The starting design is a nanobody modelled against a YbjN domain-containing protein from Coatesbacteria bacterium.

Target: MATPKDIEGYLDKSGYDFEKVDYGVWTINLPDLGKIAITHNEPLVVIRMKVADLPRKKGLEELYRKLLEMNSDEVVHGAFSIKGDSVILVDTLEDSKLDENELVASISSLEFAASRSIPVIKDYMGK

Starting binder: QVQLQESGGGLVAAGGSLRLSCAASGNVKRILDAGWYRQAPGKERELVASITSSGSTKYADSVKGRFTISRDNAKNTVYLAMASLKPEDTAVYYCAAEIIYREEGRPDIYDLDDYWGQGTQVTVSS

A model of the two together, with the target as the first chain:
Amino acid sequence: MATPKDIEGYLDKSGYDFEKVDYGVWTINLPDLGKIAITHNEPLVVIRMKVADLPRKKGLEELYRKLLEMNSDEVVHGAFSIKGDSVILVDTLEDSKLDENELVASISSLEFAASRSIPVIKDYMGK
Amino acid sequence: QVQLQESGGGLVAAGGSLRLSCAASGNVKRILDAGWYRQAPGKERELVASITSSGSTKYADSVKGRFTISRDNAKNTVYLAMASLKPEDTAVYYCAAEIIYREEGRPDIYDLDDYWGQGTQVTVSS
Repeated sequence: MATPKDIEGYLDKSGYDFEKVDYGVWTINLPDLGKIAITHNEPLVVIRMKVADLPRKKGLEELYRKLLEMNSDEVVHGAFSIKGDSVILVDTLEDSKLDENELVASISSLEFAASRSIPVIKDYMGK
Repeated sequence: QVQLQESGGGLVAAGGSLRLSCAASGNVKRILDAGWYRQAPGKERELVASITSSGSTKYADSVKGRFTISRDNAKNTVYLAMASLKPEDTAVYYCAAEIIYREEGRPDIYDLDDYWGQGTQVTVSS
């Protein structure tokens, strides 16, 4: 069962630019994309990233549909979600037998999905 | 809910000093990167000073040597000490910060978002 110290060790070896915010809480800075928040609360490790703010308006149903399609077609680990007026990416891992490869795979999946989403979201927001 | 609130603005004579405070309230765990911005009448909002979560600072050329940004993580507060104030420093000053906070209904899960304060007026008289 991975502890916060184990997870911190995985982050250190990963080469990601991370910061320890508190016991079991870290952030990762992804240049030009934003920050990921990582929370360890036994038995779960939750990885979250805000991708974009949405305007308070109607007519975003096509964007929501596209994000759901991207969950199926392009996101390897985790998923896009809507939380309030934000698009987020979330992945949840169990700390049982969690290793560096699984943690890095989750982070890199969110990084890739976020990067792919930028032109999609911009198209809908720019119209 | 999470909010940023500026304080410490006001009217001051040229050459004077002010200290702005920006306090985060709500389910805040910590302020990460933060900055002070200002907007003078008829001008665009500009970065004045920034501070990273680790404490590294940057300043606009127009305020170097006169302004100091600092932080108190225990109080979830960011400060801007302004000295040798000039009439051209007159503006509304805004605090902005990345904040990690506890999610409502799931207090052991943290989220990260950007927040802006509502602004505080600084007026420097000749």

The binder sits mainly on the target's strands. CDR1 and CDR2 meet an acidic stretch around target Glu19 and Asp22, while CDR3 covers target Val25, Thr39 and Val46 and brings acidic side chains to target Lys35, Arg48, Lys50 and Lys83. Numbering is sequential along each chain, not by an antibody scheme.

Every structure and effect on binding here is computed, not measured. Each variant makes replacements in the baseline, the best binder so far.

Problem: Binder Ser53, in CDR2, hydrogen-bonds to target Glu19. True or false: S53K weakens predicted binding.

Solution: True, greatly, so the baseline stays. The variant cannot be placed reliably. Lysine might seem to suit a glutamate, but this spot may have room only for a small side chain.

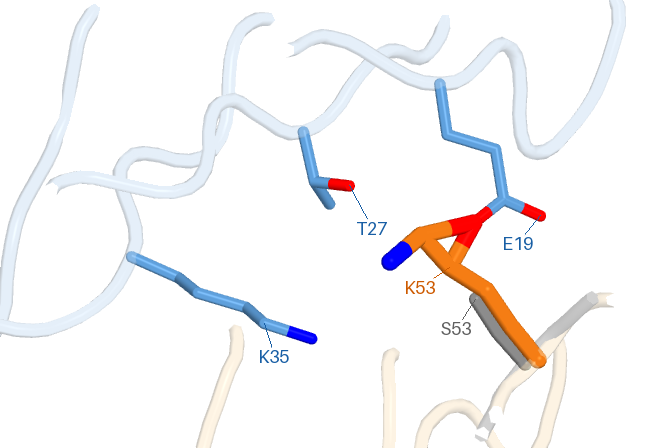
S53K near target Glu19, Thr27 and Lys35, with the old side chain gray, the new one orange and target residues blue. Dashes in these pictures mark polar contacts in a single prediction; the discussion ignores those that don't recur across predictions.

Problem: In CDR3, Glu103 forms a salt bridge with target Arg48 and touches target Lys83, while Asp108 hydrogen-bonds to target Asn41. Sort E103D with D108G by predicted binding: stronger, weaker or unchanged.

Solution: Stronger, and both replacements are kept. Asp103 pairs with target Arg48 and Lys83, while Gly108 only grazes the surface. Binder Ile100 gains contact with target Val21, and binder Pro107 a backbone hydrogen bond to target Asn41. Better charge pairing or a more flexible loop could be responsible.

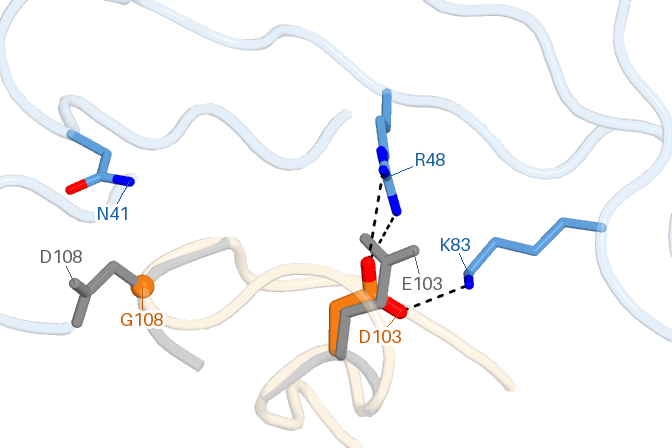
E103D and D108G near target Asn41, Arg48 and Lys83.

Problem: Leu112, in CDR3, rests against target Lys35. Does L112G sacrifice predicted binding strength?

Solution: Yes, a great deal, so leucine stays. No dependable pose emerges. Glycine probably removes useful nonpolar contact with the lysine's carbon chain and loosens the loop.

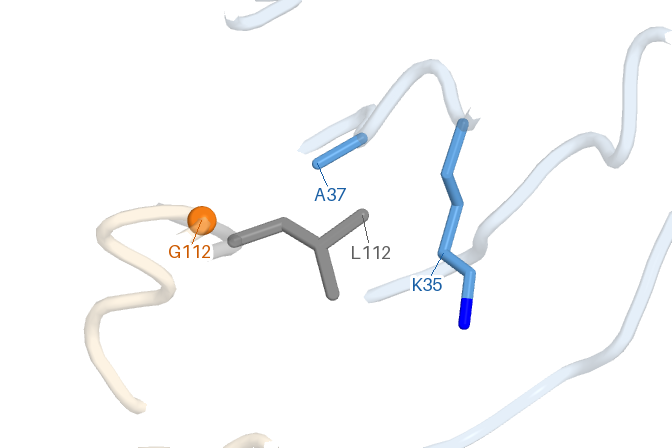
L112G near target Lys35 and Ala37.

Problem: In CDR1, Lys29 forms a salt bridge with target Asp22, and Arg30 lies against target Val21. Is K29Y with R30L a predicted improvement or regression?

Solution: A large regression, and neither is kept. Tyr29 hydrogen-bonds to target Asp22, but Leu30 hardly reaches target Val21. CDR3 also loses interactions with target Thr39, Val46 and Arg48, suggesting that the disturbance spreads across the interface.

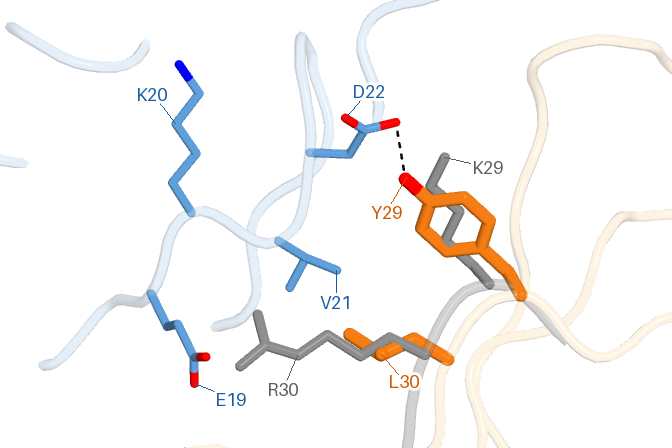
K29Y and R30L near target Glu19, Lys20, Val21 and Asp22.

Problem: Ile99, in CDR3, has no lasting contact with the target. Would you call I99V a gain or a loss for predicted binding?

Solution: Seemingly a wash, and the baseline stands. Valine makes no consistent contact either, so the trimmed carbon probably matters little.

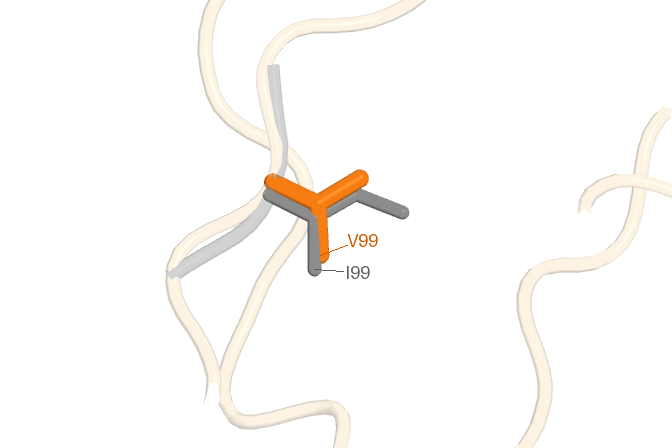
I99V, with no target residue close enough to draw.

Problem: Tyr110, in CDR3, touches target Val25 and Thr39 and makes a backbone hydrogen bond to the latter. You need predicted binding at least as good as the baseline's. Does Y110V clear that bar?

Solution: Yes, it roughly matches the baseline, though without displacing it. Valine retains the backbone bond and the contact with target Val25, suggesting that the aromatic ring is dispensable.

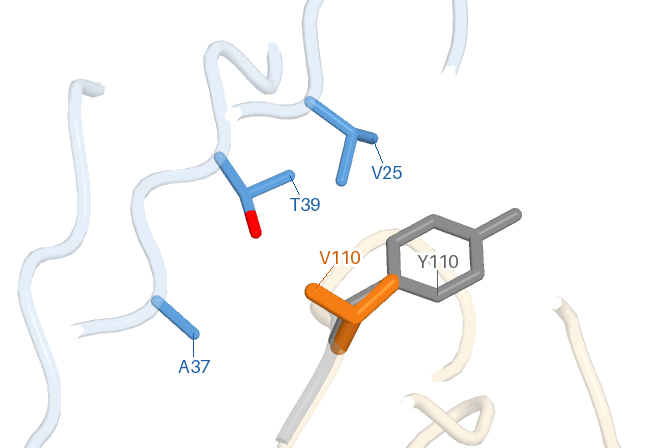
Y110V near target Val25, Ala37 and Thr39.

Problem: Binder Tyr110 still meets target Val25 and Thr39, and its neighbor Asp111 forms a salt bridge with target Arg48. True or false: Y110Q with D111N weakens predicted binding.

Solution: True, sharply, and both are dropped. The binder shifts: Gln110 merely brushes target Lys83 and Ile88, while Asn111 hydrogen-bonds to target Thr39. Some contacts form elsewhere, but binder Asp103 also loses its bridge to target Arg48. Removing an acid beside this basic patch is a plausible cause, although neither replacement is tested alone.

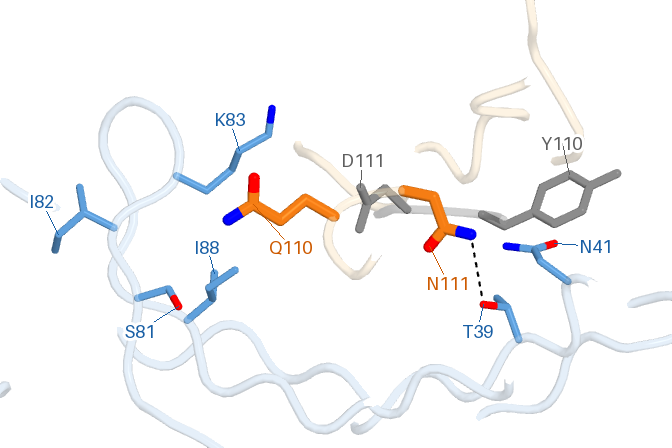
Y110Q and D111N near target Thr39, Lys83 and Ile88, with the old binder laid onto the new pose.

Problem: In CDR3, Ile109 nestles among target Thr39, Asn41, Val46 and Arg48, and Leu112 touches target Lys35. Sort I109V with L112D by predicted binding: stronger, weaker or unchanged.

Solution: Much weaker, with no trustworthy pose, so the baseline holds. As with L112G, losing the hydrophobic side chain may be costly, even with a lysine available for aspartate to pair with. I109V could also contribute.

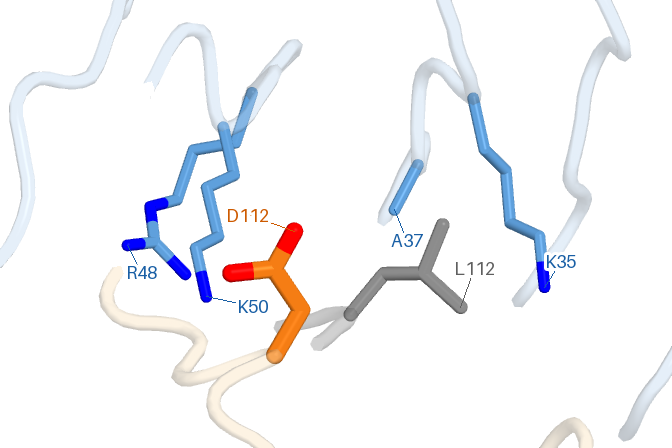
L112D near target Lys35, Ala37, Arg48 and Lys50.

Problem: Ser54, in CDR2, does not consistently reach the target. Does S54R sacrifice predicted binding strength?

Solution: No, predicted strength improves, and S54R joins the baseline. Arginine forms a salt bridge with target Asp17 and hydrogen-bonds to the backbone of target Phe18. Its length and positive charge likely let it engage an acidic region beyond serine's reach.

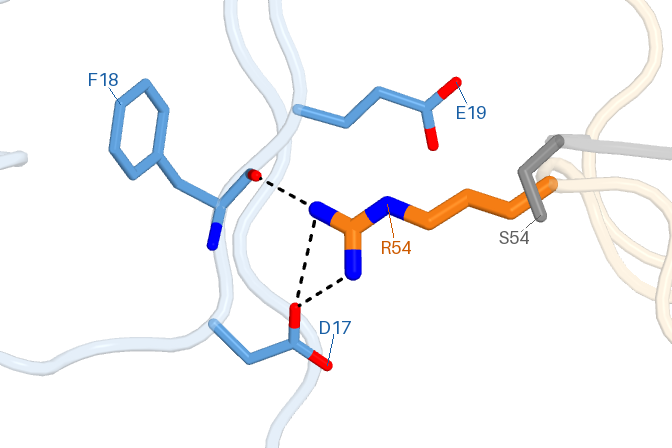
S54R near target Asp17, Phe18 and Glu19.

Problem: Binder Ser53 hydrogen-bonds to target Glu19, while Arg106, in CDR3, sits near the similarly charged target Arg48. Is S53K with R106P a predicted improvement or regression?

Solution: A severe regression, with no reliable placement, and both are discarded. S53K alone does similar damage, so it may account for the result. Proline's own effect remains unknown.

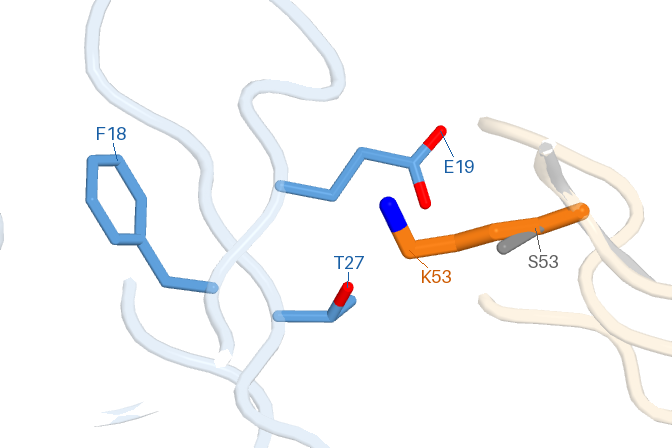
S53K near target Phe18, Glu19 and Thr27, with the variant laid onto the earlier design's pose.

Problem: Binder Lys29 pairs with target Asp22, and binder Arg106 remains near target Arg48. Would you call K29L with R106H a gain or a loss for predicted binding?

Solution: Seemingly a gain, and both carry forward. Leu29 lies against target Val21, Asp22 and Val25, while His106 makes no persistent contact. Binder Leu112 picks up target Thr27, though binder Ile100 and Ile109 lose some contact. Covering the valines, easing charge repulsion, or both may outweigh the lost salt bridge.

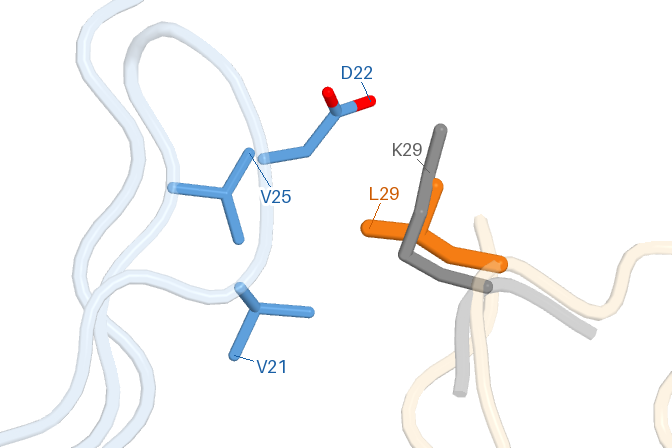
K29L near target Val21, Asp22 and Val25.

Problem: Binder Tyr110 touches target Val25 and keeps its backbone bond to target Thr39; binder Leu112 contacts target Thr27, Lys35 and Ala37. You need to at least match the baseline's predicted binding. Does Y110A with L112I clear that bar?

Solution: Yes, and surpasses it, becoming the baseline. Ala110 preserves the backbone bond, and Ile112 rests on target Lys35 and Ala37. Binder Leu32 and Ile100 regain target Thr27 and Val21, respectively, and binder Arg102 pairs with target Asp22, though binder Leu29 leaves Val21. The smaller and reshaped side chains may together let the loops settle better.

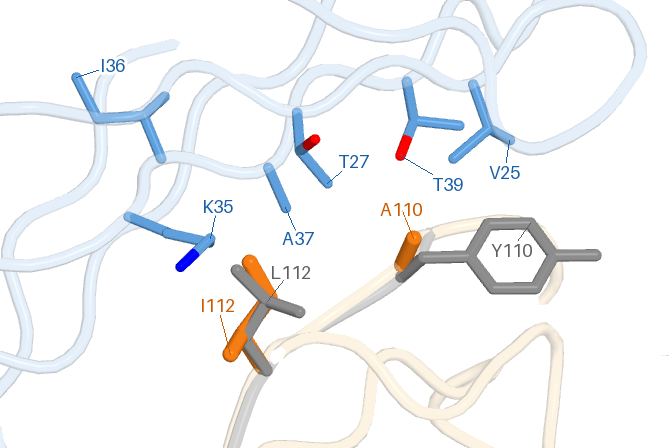
Y110A and L112I near target Val25, Thr27, Lys35, Ala37 and Thr39.

Problem: Binder Gly108 skims target Thr39 and Asn41, and binder Ala110 holds the backbone bond to that threonine. True or false: G108P with A110P weakens predicted binding.

Solution: True, so neither is adopted. Pro108 has no stable contact, and Pro110 touches target Val25 and Thr39 without the hydrogen bond. Binder Leu29 and Tyr101 also lose contacts. Proline's rigidity and lack of a backbone NH are likely reasons.

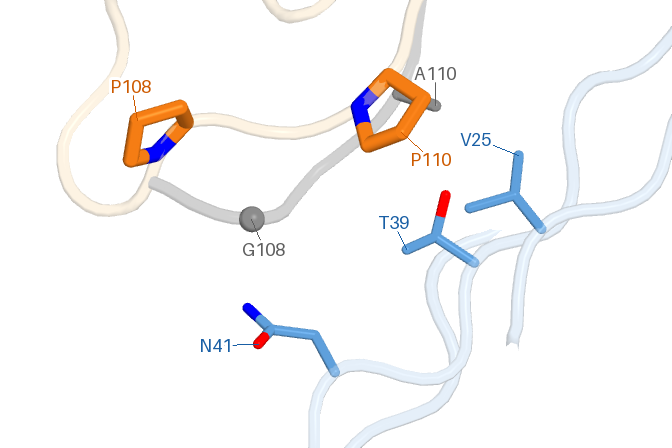
G108P and A110P near target Val25, Thr39 and Asn41.

Problem: Asp114, in CDR3, forms a salt bridge with target Lys50. Sort D114E by predicted binding: stronger, weaker or unchanged.

Solution: Essentially unchanged, and aspartate stays. Glutamate loses the bridge, which perhaps matters little because binder Asp113 also engages that lysine.

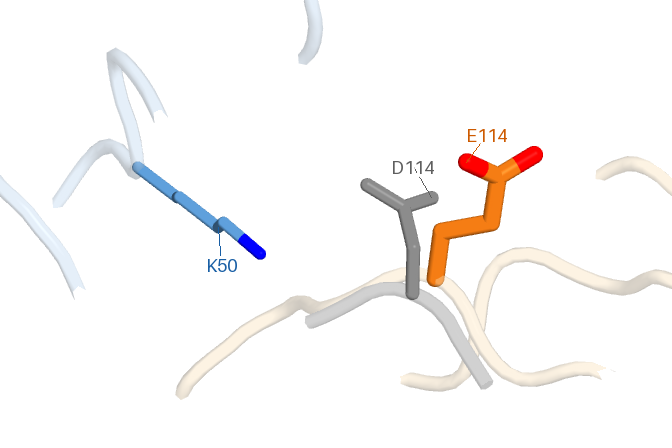
D114E near target Lys50.

Problem: Binder Ser53 hydrogen-bonds to target Glu19, while Pro107, in CDR3, now lacks any regular target contact. Does S53L with P107L sacrifice predicted binding strength?

Solution: Yes, heavily, and the baseline remains. Leu53 touches target Glu19 without hydrogen-bonding, and Leu107 reaches target Val25 and Thr39. Binder Tyr101 loses its bond to target Lys83, binder Asp113 stops resting against target Lys50, and binder Asp114 approaches the like-charged target Asp53. Losing the small polar serine would fit the S53K results, but P107L may share the blame.

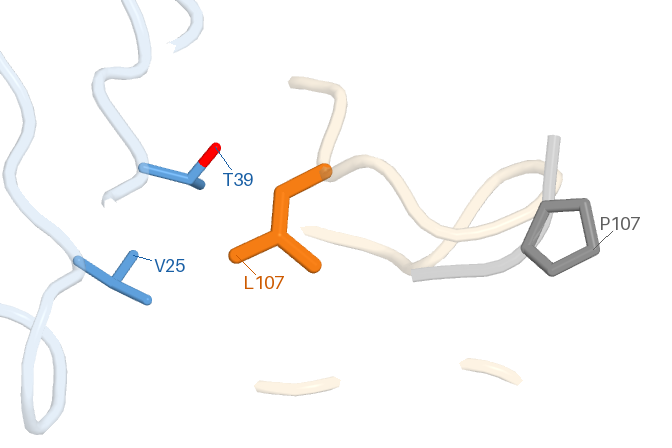
P107L near target Val25 and Thr39, with the old binder laid onto the new pose.

The best design overall carries K29L, S54R, E103D, R106H, D108G, Y110A and L112I. Its interface is confidently modelled, and its predicted binding is far better than the starting design's.

Final binder: QVQLQESGGGLVAAGGSLRLSCAASGNVLRILDAGWYRQAPGKERELVASITSRGSTKYADSVKGRFTISRDNAKNTVYLAMASLKPEDTAVYYCAAEIIYRDEGHPGIADIDDYWGQGTQVTVSS

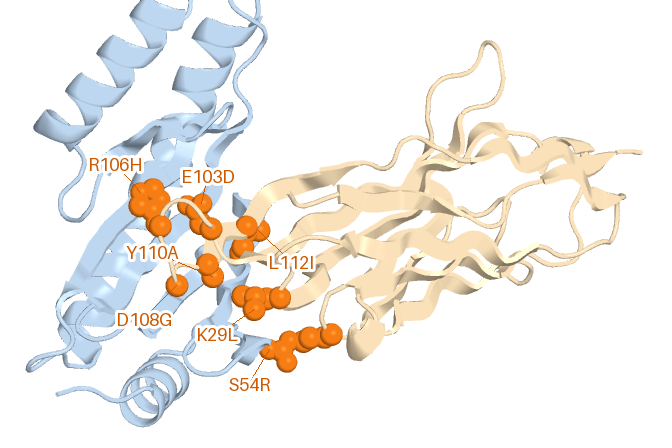
The final complex, with the target pale blue, the binder pale orange and side chains that differ from the start as orange spheres.

Against this target, the predictions favor complementary charges on both sides of the site. Binder Arg54 meets target Asp17 and Glu19, and binder Arg102 meets target Asp22. Binder acids face the basic side: Asp33 and Glu98 at target Lys35, Asp103 and Asp111 at target Arg48 and Lys83, and Asp113 at target Lys50.

They also favor a small hydrogen-bonding residue at binder position 53, a branched hydrophobic side chain at 112, and a backbone at 110 that can bond to target Thr39, for which alanine suffices. Binder Leu29, Arg30, Leu32, Ile100 and Ile109 supply further packing, although the support for Leu29, like that for His106 and Gly108, comes only from paired replacements.

The predictions argue against lysine at binder position 53 and glycine at 112. Paired replacements also caution against leucine at 53, aspartate at 112, neutralizing Asp111, K29Y with R30L, and prolines at 108 and 110.